# Designing a minibinder against a phage integrase domain

The target is the N-terminal SAM-like domain of a phage integrase from Actinomycetes. Its site is a largely helical surface with aromatic, aliphatic and charged side chains, faced by an 80-residue minibinder.

Target sequence: MPLLDLDQLTADVSHIWAGFLRDWDRSLRSANYPETTRYNYLLAAVQLARYLAEHSPDPDADAAAEDPTEVTKAHVESFQAWMIETRSASTALNKHKGLQQFFK

Starting binder: SDEAFRRILSRLDSDDFDDDSIREVADEIEESGLYDSFSDAELAMIAIMLLFKSPGQSDEASDAAEAVQRELRRALRRRR

A model of the two together, with the target as the first chain:
């Protein structure tokens, strides 16, 4: 079974986000990135989309939750702050190589 | 192209990423007309990654990353 299952990964994001994530995976495959790296990048993006839909206090976050081209600097900064505040040290340590690469 | 996309992602993902890295990515995107070389999804990914990498850099680099993201977003809207 492949580690990366796009149907499962994108099940709870918008139709537009899901389309972009599939195209991102295609581009990453063409650039010869391994499955674990592609999974970590796509998961980070899904976590951003979920945050914008479910946890962002910003009233314009709904547009960015629907469409990745509407993501702004403020959205990303808010997400990073939320992740730091809410994530446990053990969870961060166990899951973070790809996320840390993508996020910093 | 695949090579250009990988080159940009490698620079964004570098352990020695700094203010100059942001400017180098911006220059590569703009100077060769690479907007036409990248799909909408690739451009959106690059734009989002630039925004993730700008915190912790100087105010000038952060402003440059945001300016690139605005230009990419404008280009994506025109292409759709």
């Amino acid at each position: 079974m492949p580690l990366l299952d796009l149907d499962q990964l994108t099940a709870d994001v918008s139709h537009i986000w899901a389309g972009f994530l599939r195209d991102w995976d295609r581009s990453l495959r063409s650039a010869n990135y391994p499955e674990t790296t592609r999974y970590n990048y796509l998961l980070a993006a899904v976590q951003l989309a979920r945050y914008l839909a479910e946890h962002s206090p910003d009233p314009d976050a709904d547009a960015a939750a629907e469409d990745p081209t509407e993501v702004t600097k403020a959205h990303v900064e808010s997400f990073q702050a939320w992740m730091i505040e809410t994530r446990s040290a053990s969870t961060a340590l166990n899951k973070h190589k790809g996320l840390q690469q993508f996020f910093k | 192209s695949d090579e250009a996309f990988r080159r940009i992602l490698s620079r964004l993902d570098s352990d020695d990423f700094d203010d100059d890295s942001i400017r180098e990515v911006a220059d590569e995107i703009e100077e060769s007309g690479l907007y036409d070389s990248f799909s909408d999804a690739e451009l959106a990914m690059i734009a989002i990654m630039l925004l993730f990498k700008s915190p912790g850099q100087s105010d000038e680099a952060s402003d440059a990353a945001e300016a690139v993201q605005r230009e990419l977003r404008r280009a994506l809207r025109r292409r759709r």

All structures and binding changes here are computed, not measured. Each design mutates the reference, meaning the best binder so far.

## Design 1

What follows from mutating leucine 9 to isoleucine, serine 10 to aspartate and proline 55 to alanine?

Predicted binding improves, making this the reference. In helix 1, Ile9 keeps the contact with target Tyr33 and adds Tyr41, while Asp10 gains a hydrogen bond to Tyr33. Loop residue Ala55 only grazes the target. Better engagement of the tyrosines may explain the gain, though no mutation is isolated.

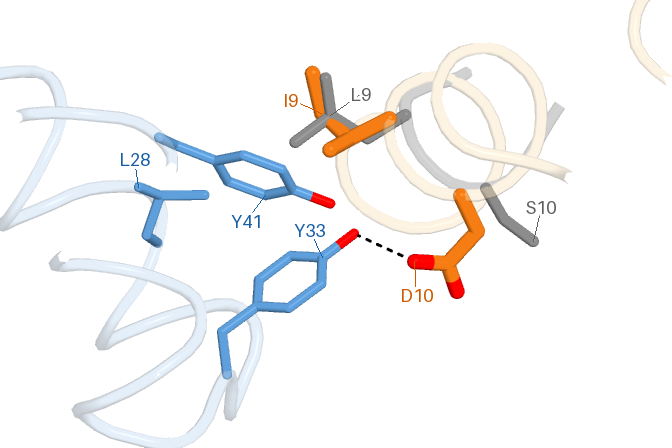
Leucine 9 to isoleucine and serine 10 to aspartate near target Leu28, Tyr33 and Tyr41, with old side chains gray, new ones orange and target residues blue. Only one of the repeated predictions is pictured each time, with dashes for its possible hydrogen bonds; only those that persist from model to model count as bonds in the text.

## Design 2

How does aspartate 40 to serine fare?

It is predicted to strengthen binding and is kept. At this helix 3 position, aspartate only brushes target Phe20, whereas serine packs against it. A small, uncharged side chain probably suits the aromatic ring better.

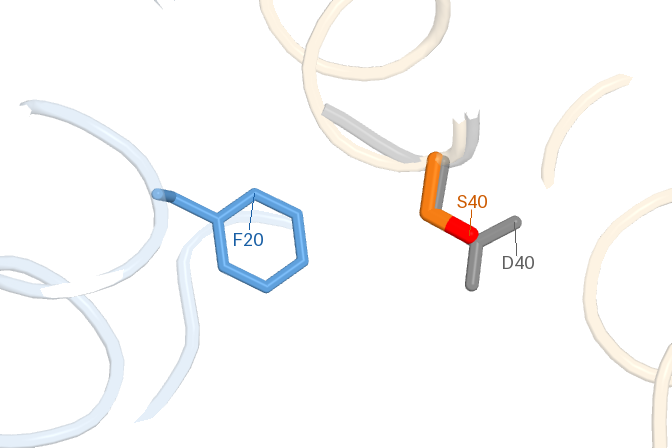
Aspartate 40 to serine beside target Phe20.

## Design 3

What does aspartate 59 to glutamate do?

Predicted binding is essentially unchanged, so the reference stands. Neither side chain at this helix 4 position makes steady contact with the target.

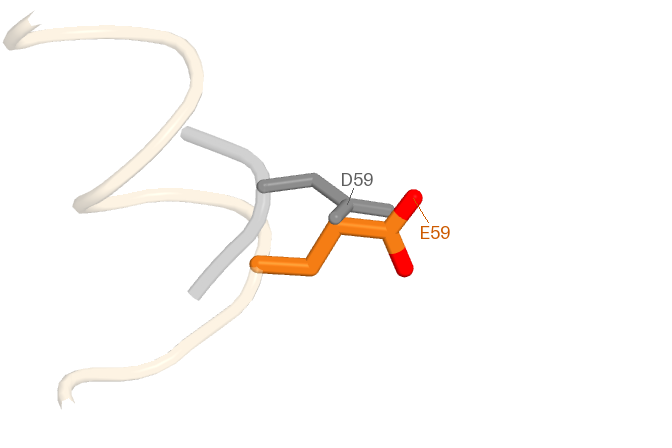
Aspartate 59 to glutamate, with no target residue close enough to draw.

## Design 4

What about alanine 41 to serine, alanine 44 to tyrosine and methionine 49 to arginine?

The design is predicted to bind far worse and is dropped. It has no reliable modelled pose. In the reference, Ala41 lies against target Asp23 and Ala44 against Phe20, while Met49 has no steady partner. Added bulk and polarity may disrupt this stretch of helix 3.

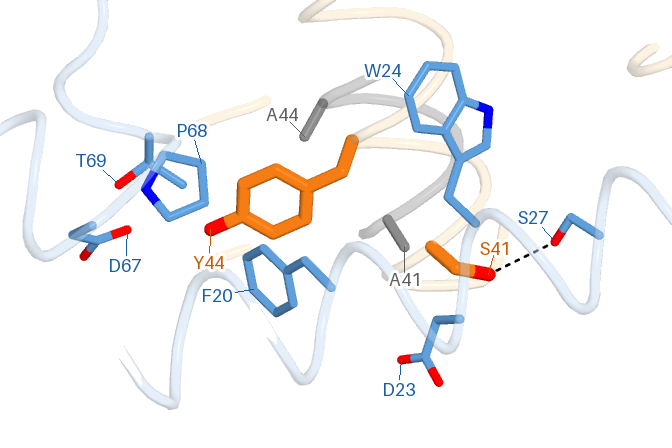
Alanine 41 to serine and alanine 44 to tyrosine near target Phe20, Asp23 and Trp24.

## Design 5

What happens with alanine 41 to lysine?

Predicted binding is sharply reduced, and alanine stays. Lysine keeps the backbone hydrogen bond to target Trp24, touches Phe20 and forms a salt bridge with Asp23, but binder Ser40 loses Phe20. The position seems to need a small side chain more than a complementary charge.

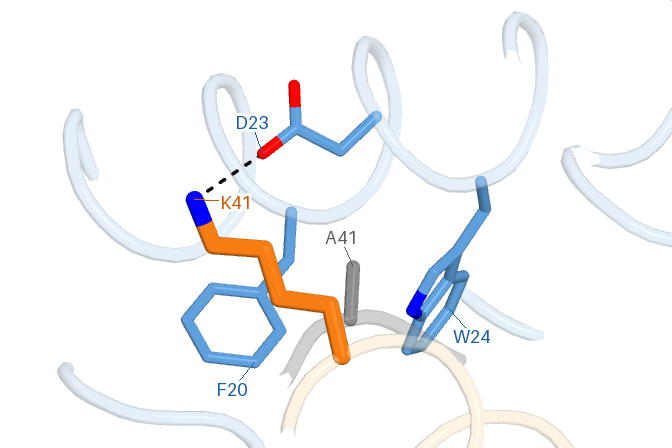
Alanine 41 to lysine with target Phe20, Asp23 and Trp24.

## Design 6

How do alanine 41 to glutamine, phenylalanine 52 to glutamate and glutamine 69 to glutamate fare together?

They are predicted to destabilize the complex severely and are discarded. No dependable pose emerges. Phe52 normally packs against target Leu48, Val76, Phe79 and Gln80, a mostly nonpolar patch where a charge is probably costly. Enlarging Ala41, or adding a charge where Gln69 bonds to target Val71's backbone, could also contribute.

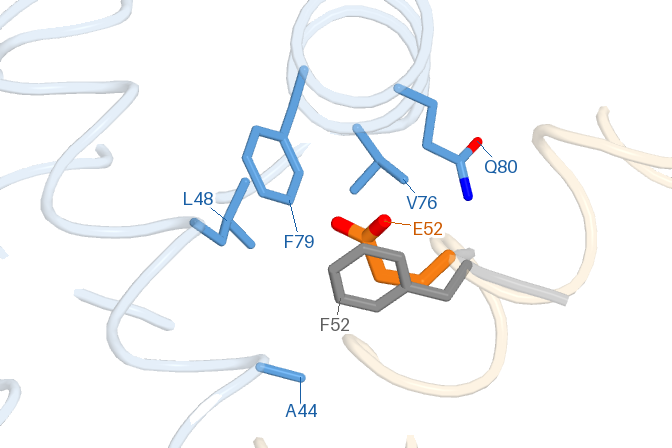
Phenylalanine 52 to glutamate, overlaid on the reference pose, near target Leu48, Val76, Phe79 and Gln80.

## Design 7

What is the effect of alanine 44 to phenylalanine?

The modelled interface deteriorates, so the reference holds. The ring reaches beyond target Phe20 to Trp17, Trp24 and Pro68, but binder Ser40 loses Phe20 and Leu51 loses Thr72. A rigid ring may shift helix 3 at its neighbours' expense.

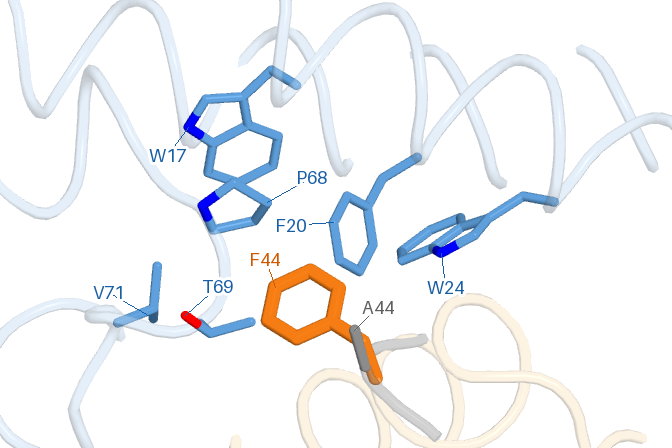
Alanine 44 to phenylalanine among target Trp17, Phe20, Trp24 and Pro68.

## Design 8

What comes of glutamate 42 to lysine and leucine 76 to isoleucine?

This design is predicted to bind better and becomes the reference. Lys42 still hydrogen-bonds to target Ser27, and Ile76 still packs against Thr69. Elsewhere, binder Phe5 gains target Ala31 and Met45 gains Phe20 and Pro68, while Glu66 loses a salt bridge to Lys73. The mutated residues' own contacts do not explain the gain.

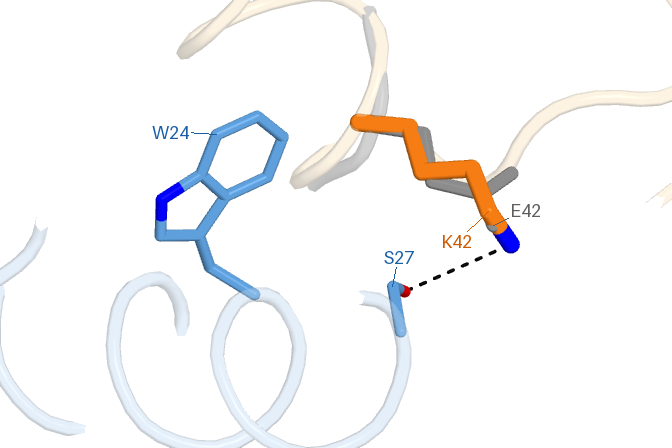
Glutamate 42 to lysine near target Trp24 and Ser27.

## Design 9

What about alanine 41 to valine, alanine 44 to glycine and serine 62 to glutamate?

The combination is predicted to weaken binding greatly and is set aside. Val41 adds contact with target Trp24, but Gly44 all but loses Phe20. Glu62 trades a hydrogen bond to target Lys73 for a salt bridge, yet approaches the like-charged Glu77. Crowding, lost packing and repulsion are all plausible causes.

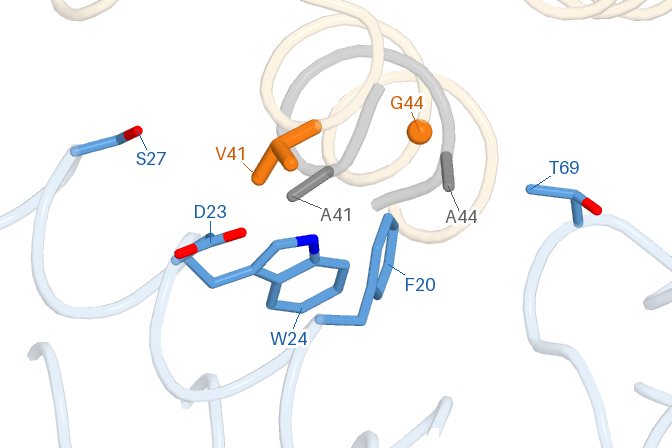
Alanine 41 to valine and alanine 44 to glycine near target Phe20, Asp23 and Trp24.

## Design 10

What follows from phenylalanine 5 to tyrosine, serine 62 to alanine and arginine 77 to methionine?

Predicted binding stays about level, and the reference remains. Tyr5 keeps target Ser27 but loses Trp24, Leu28 and Ala31. The hydrogen bond from Ser62 to target Lys73 and the salt bridge from Arg77 to Glu70 also disappear. These contacts may be dispensable, or their loss offset in unseen ways.

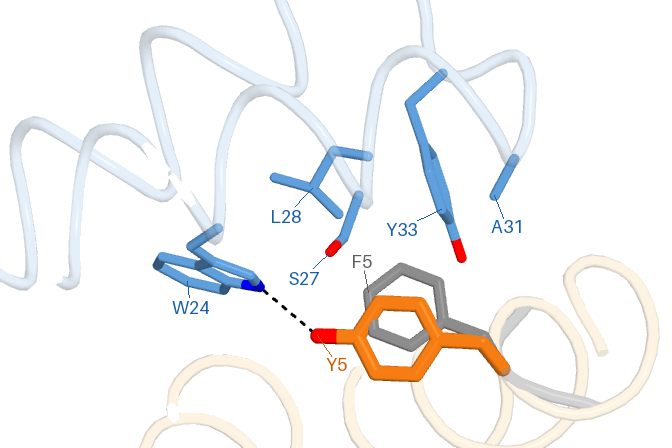
Phenylalanine 5 to tyrosine near target Trp24, Ser27, Leu28 and Ala31.

## Design 11

How do arginine 6 to leucine, methionine 45 to tyrosine and phenylalanine 52 to valine fare?

Predicted binding falls steeply, and none is kept. The pose becomes uncertain. Leucine cannot reproduce Arg6's side-chain hydrogen bonds to the backbone of target Ala31 and Asn32. Tyrosine brings a hydroxyl to Met45's nonpolar spot beside target Trp24, and valine probably underfills the patch at Phe79. Any of these could be responsible.

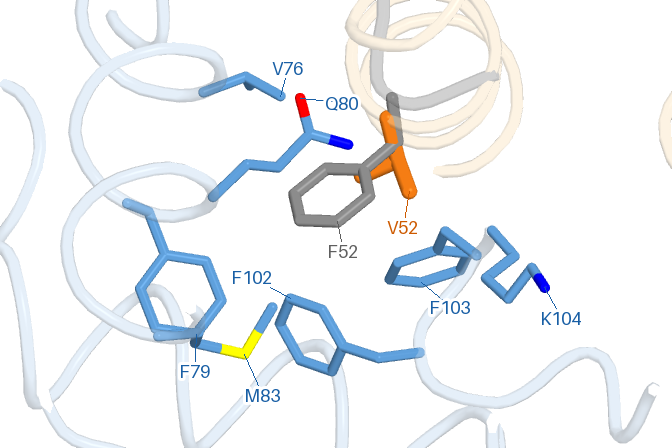
Phenylalanine 52 to valine, overlaid on the reference pose, near target Val76, Phe79 and Gln80.

## Design 12

What does leucine 51 to tyrosine do?

It is predicted to bind worse, so leucine stays. Tyrosine retains target Thr72, Lys73 and Val76 and adds Val71, but binder Phe5, Lys42 and Met45 each lose a contact. The larger ring may unsettle the fit farther along the interface.

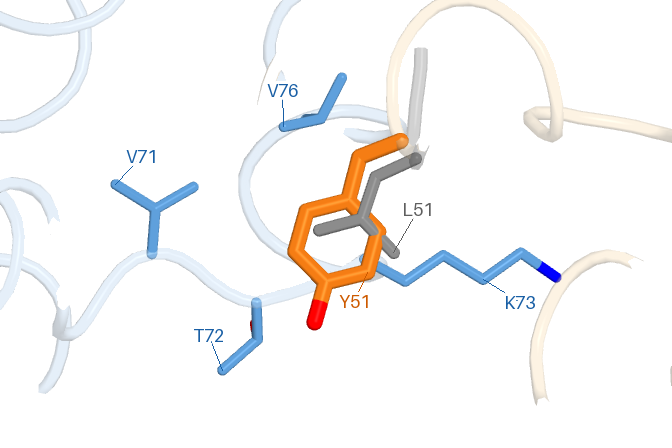
Leucine 51 to tyrosine with target Val71, Thr72, Lys73 and Val76.

## Design 13

What happens with alanine 44 to leucine, aspartate 59 to glutamate and leucine 72 to isoleucine?

The modelled interface improves, and all three carry forward. Leu44 extends from target Phe20 to Trp24, Pro68 and Thr69, while binder Met45 gains Leu28 and Tyr41, although Phe5 and Ser40 lose contacts. Neither Glu59 nor Ile72 steadily touches the target. Leu44 is the likeliest contributor, perhaps fitting where phenylalanine is too bulky, but it is not tested alone.

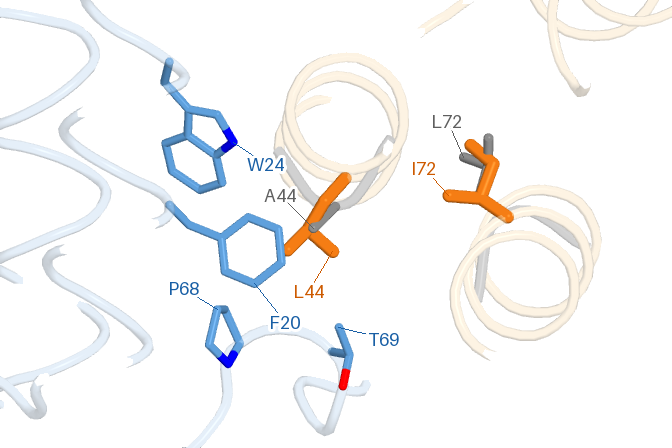
Alanine 44 to leucine and leucine 72 to isoleucine, with target Phe20, Trp24, Pro68 and Thr69.

## Design 14

What about serine 54 to alanine, glutamine 69 to methionine and alanine 75 to isoleucine?

Together they are predicted to stabilize the complex, giving a new reference. In helix 4, Met69 packs against target Thr69, and binder Arg73 takes over Gln69's hydrogen bond to the Val71 backbone. Ala54 and Ile75 have no steady target partners. Adding packing while preserving that bond may account for the gain.

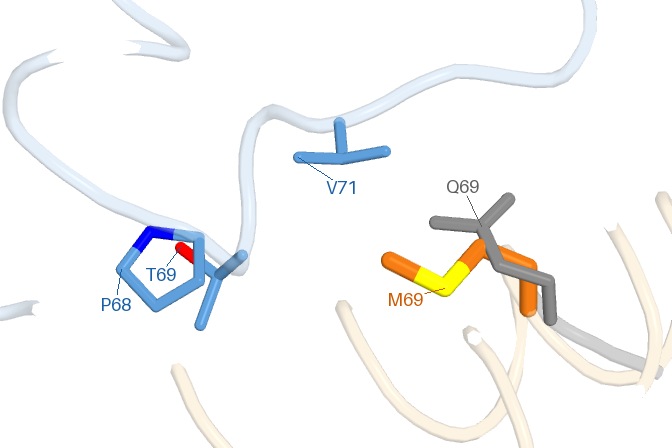
Glutamine 69 to methionine near target Pro68, Thr69 and Val71.

## Design 15

What comes of leucine 44 to serine and leucine 51 to aspartate?

The design is predicted to bind much worse and is dropped. No trustworthy pose is found. Both leucines cover nonpolar target surface, Leu44 at Phe20 and Trp24, and Leu51 at Val71 and Val76. Short polar replacements probably forfeit that packing.

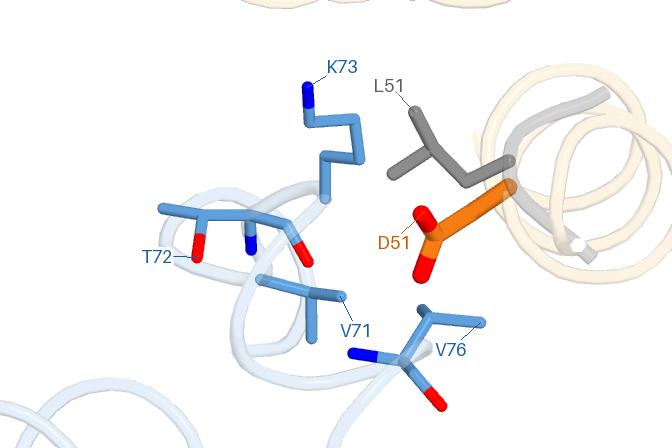
Leucine 51 to aspartate, overlaid on the reference pose, near target Val71, Thr72, Lys73 and Val76.

## Design 16

How does methionine 45 to phenylalanine fare?

Predicted binding hardly changes, so methionine stays. Both side chains pack against target Trp24, Leu28 and Tyr41, suggesting that either large hydrophobic residue serves here.

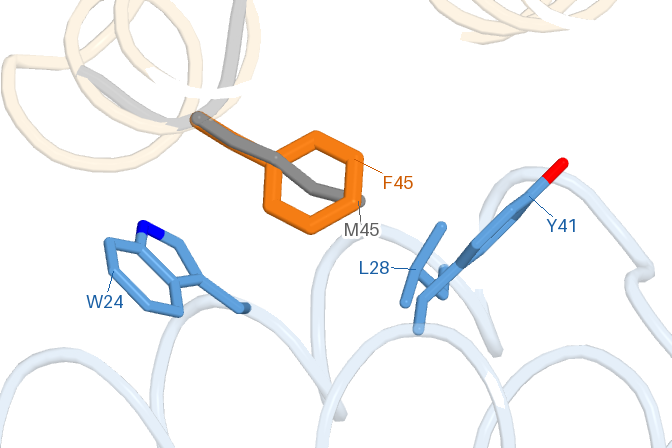
Methionine 45 to phenylalanine with target Trp24, Leu28 and Tyr41.

## The resulting binder

Design 14 is the best overall. It has a confidently modelled interface and is predicted to bind far better than the starting binder.

Final sequence: SDEAFRRIIDRLDSDDFDDDSIREVADEIEESGLYDSFSSAKLLMIAIMLLFKAAGQSEEASDAAEAVMREIRRIIRRRR

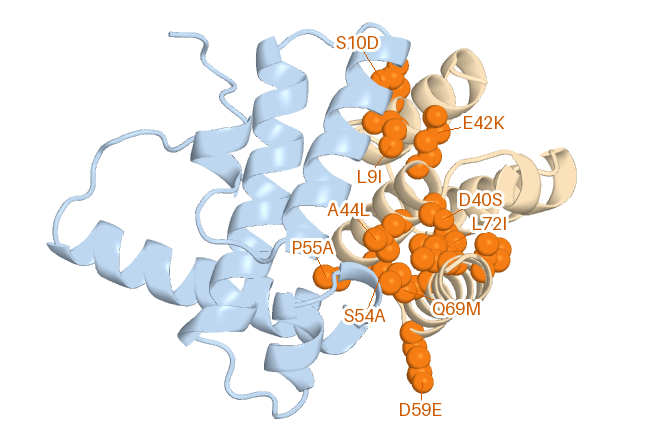
The final complex, with the target pale blue, the binder pale orange and side chains that differ from the start as orange spheres.

## What this target wants

The predictions favor a hydrophobic face on binder helix 3. Leu44 covers target Phe20 and Trp24, methionine or phenylalanine at 45 meets Trp24, Leu28 and Tyr41, and Ile48 also rests on Trp24. Leu51 lies against target Val71 and Val76, and Phe52 against Leu48, Val76 and Phe79. Beside these, small residues are favored: serine at 40 and alanine at 41.

On the flanks, the favored designs use binder Arg6, Ile9 and Asp10 around target Tyr33, and Met69 and Arg73 around target Thr69 and Val71, though none of these is tested alone.

The predictions argue against enlarging binder position 41, placing aromatic rings at 44 or 51, and probably putting short or charged residues at 44, 51 or 52. An added contact or salt bridge is not enough when the surrounding fit suffers.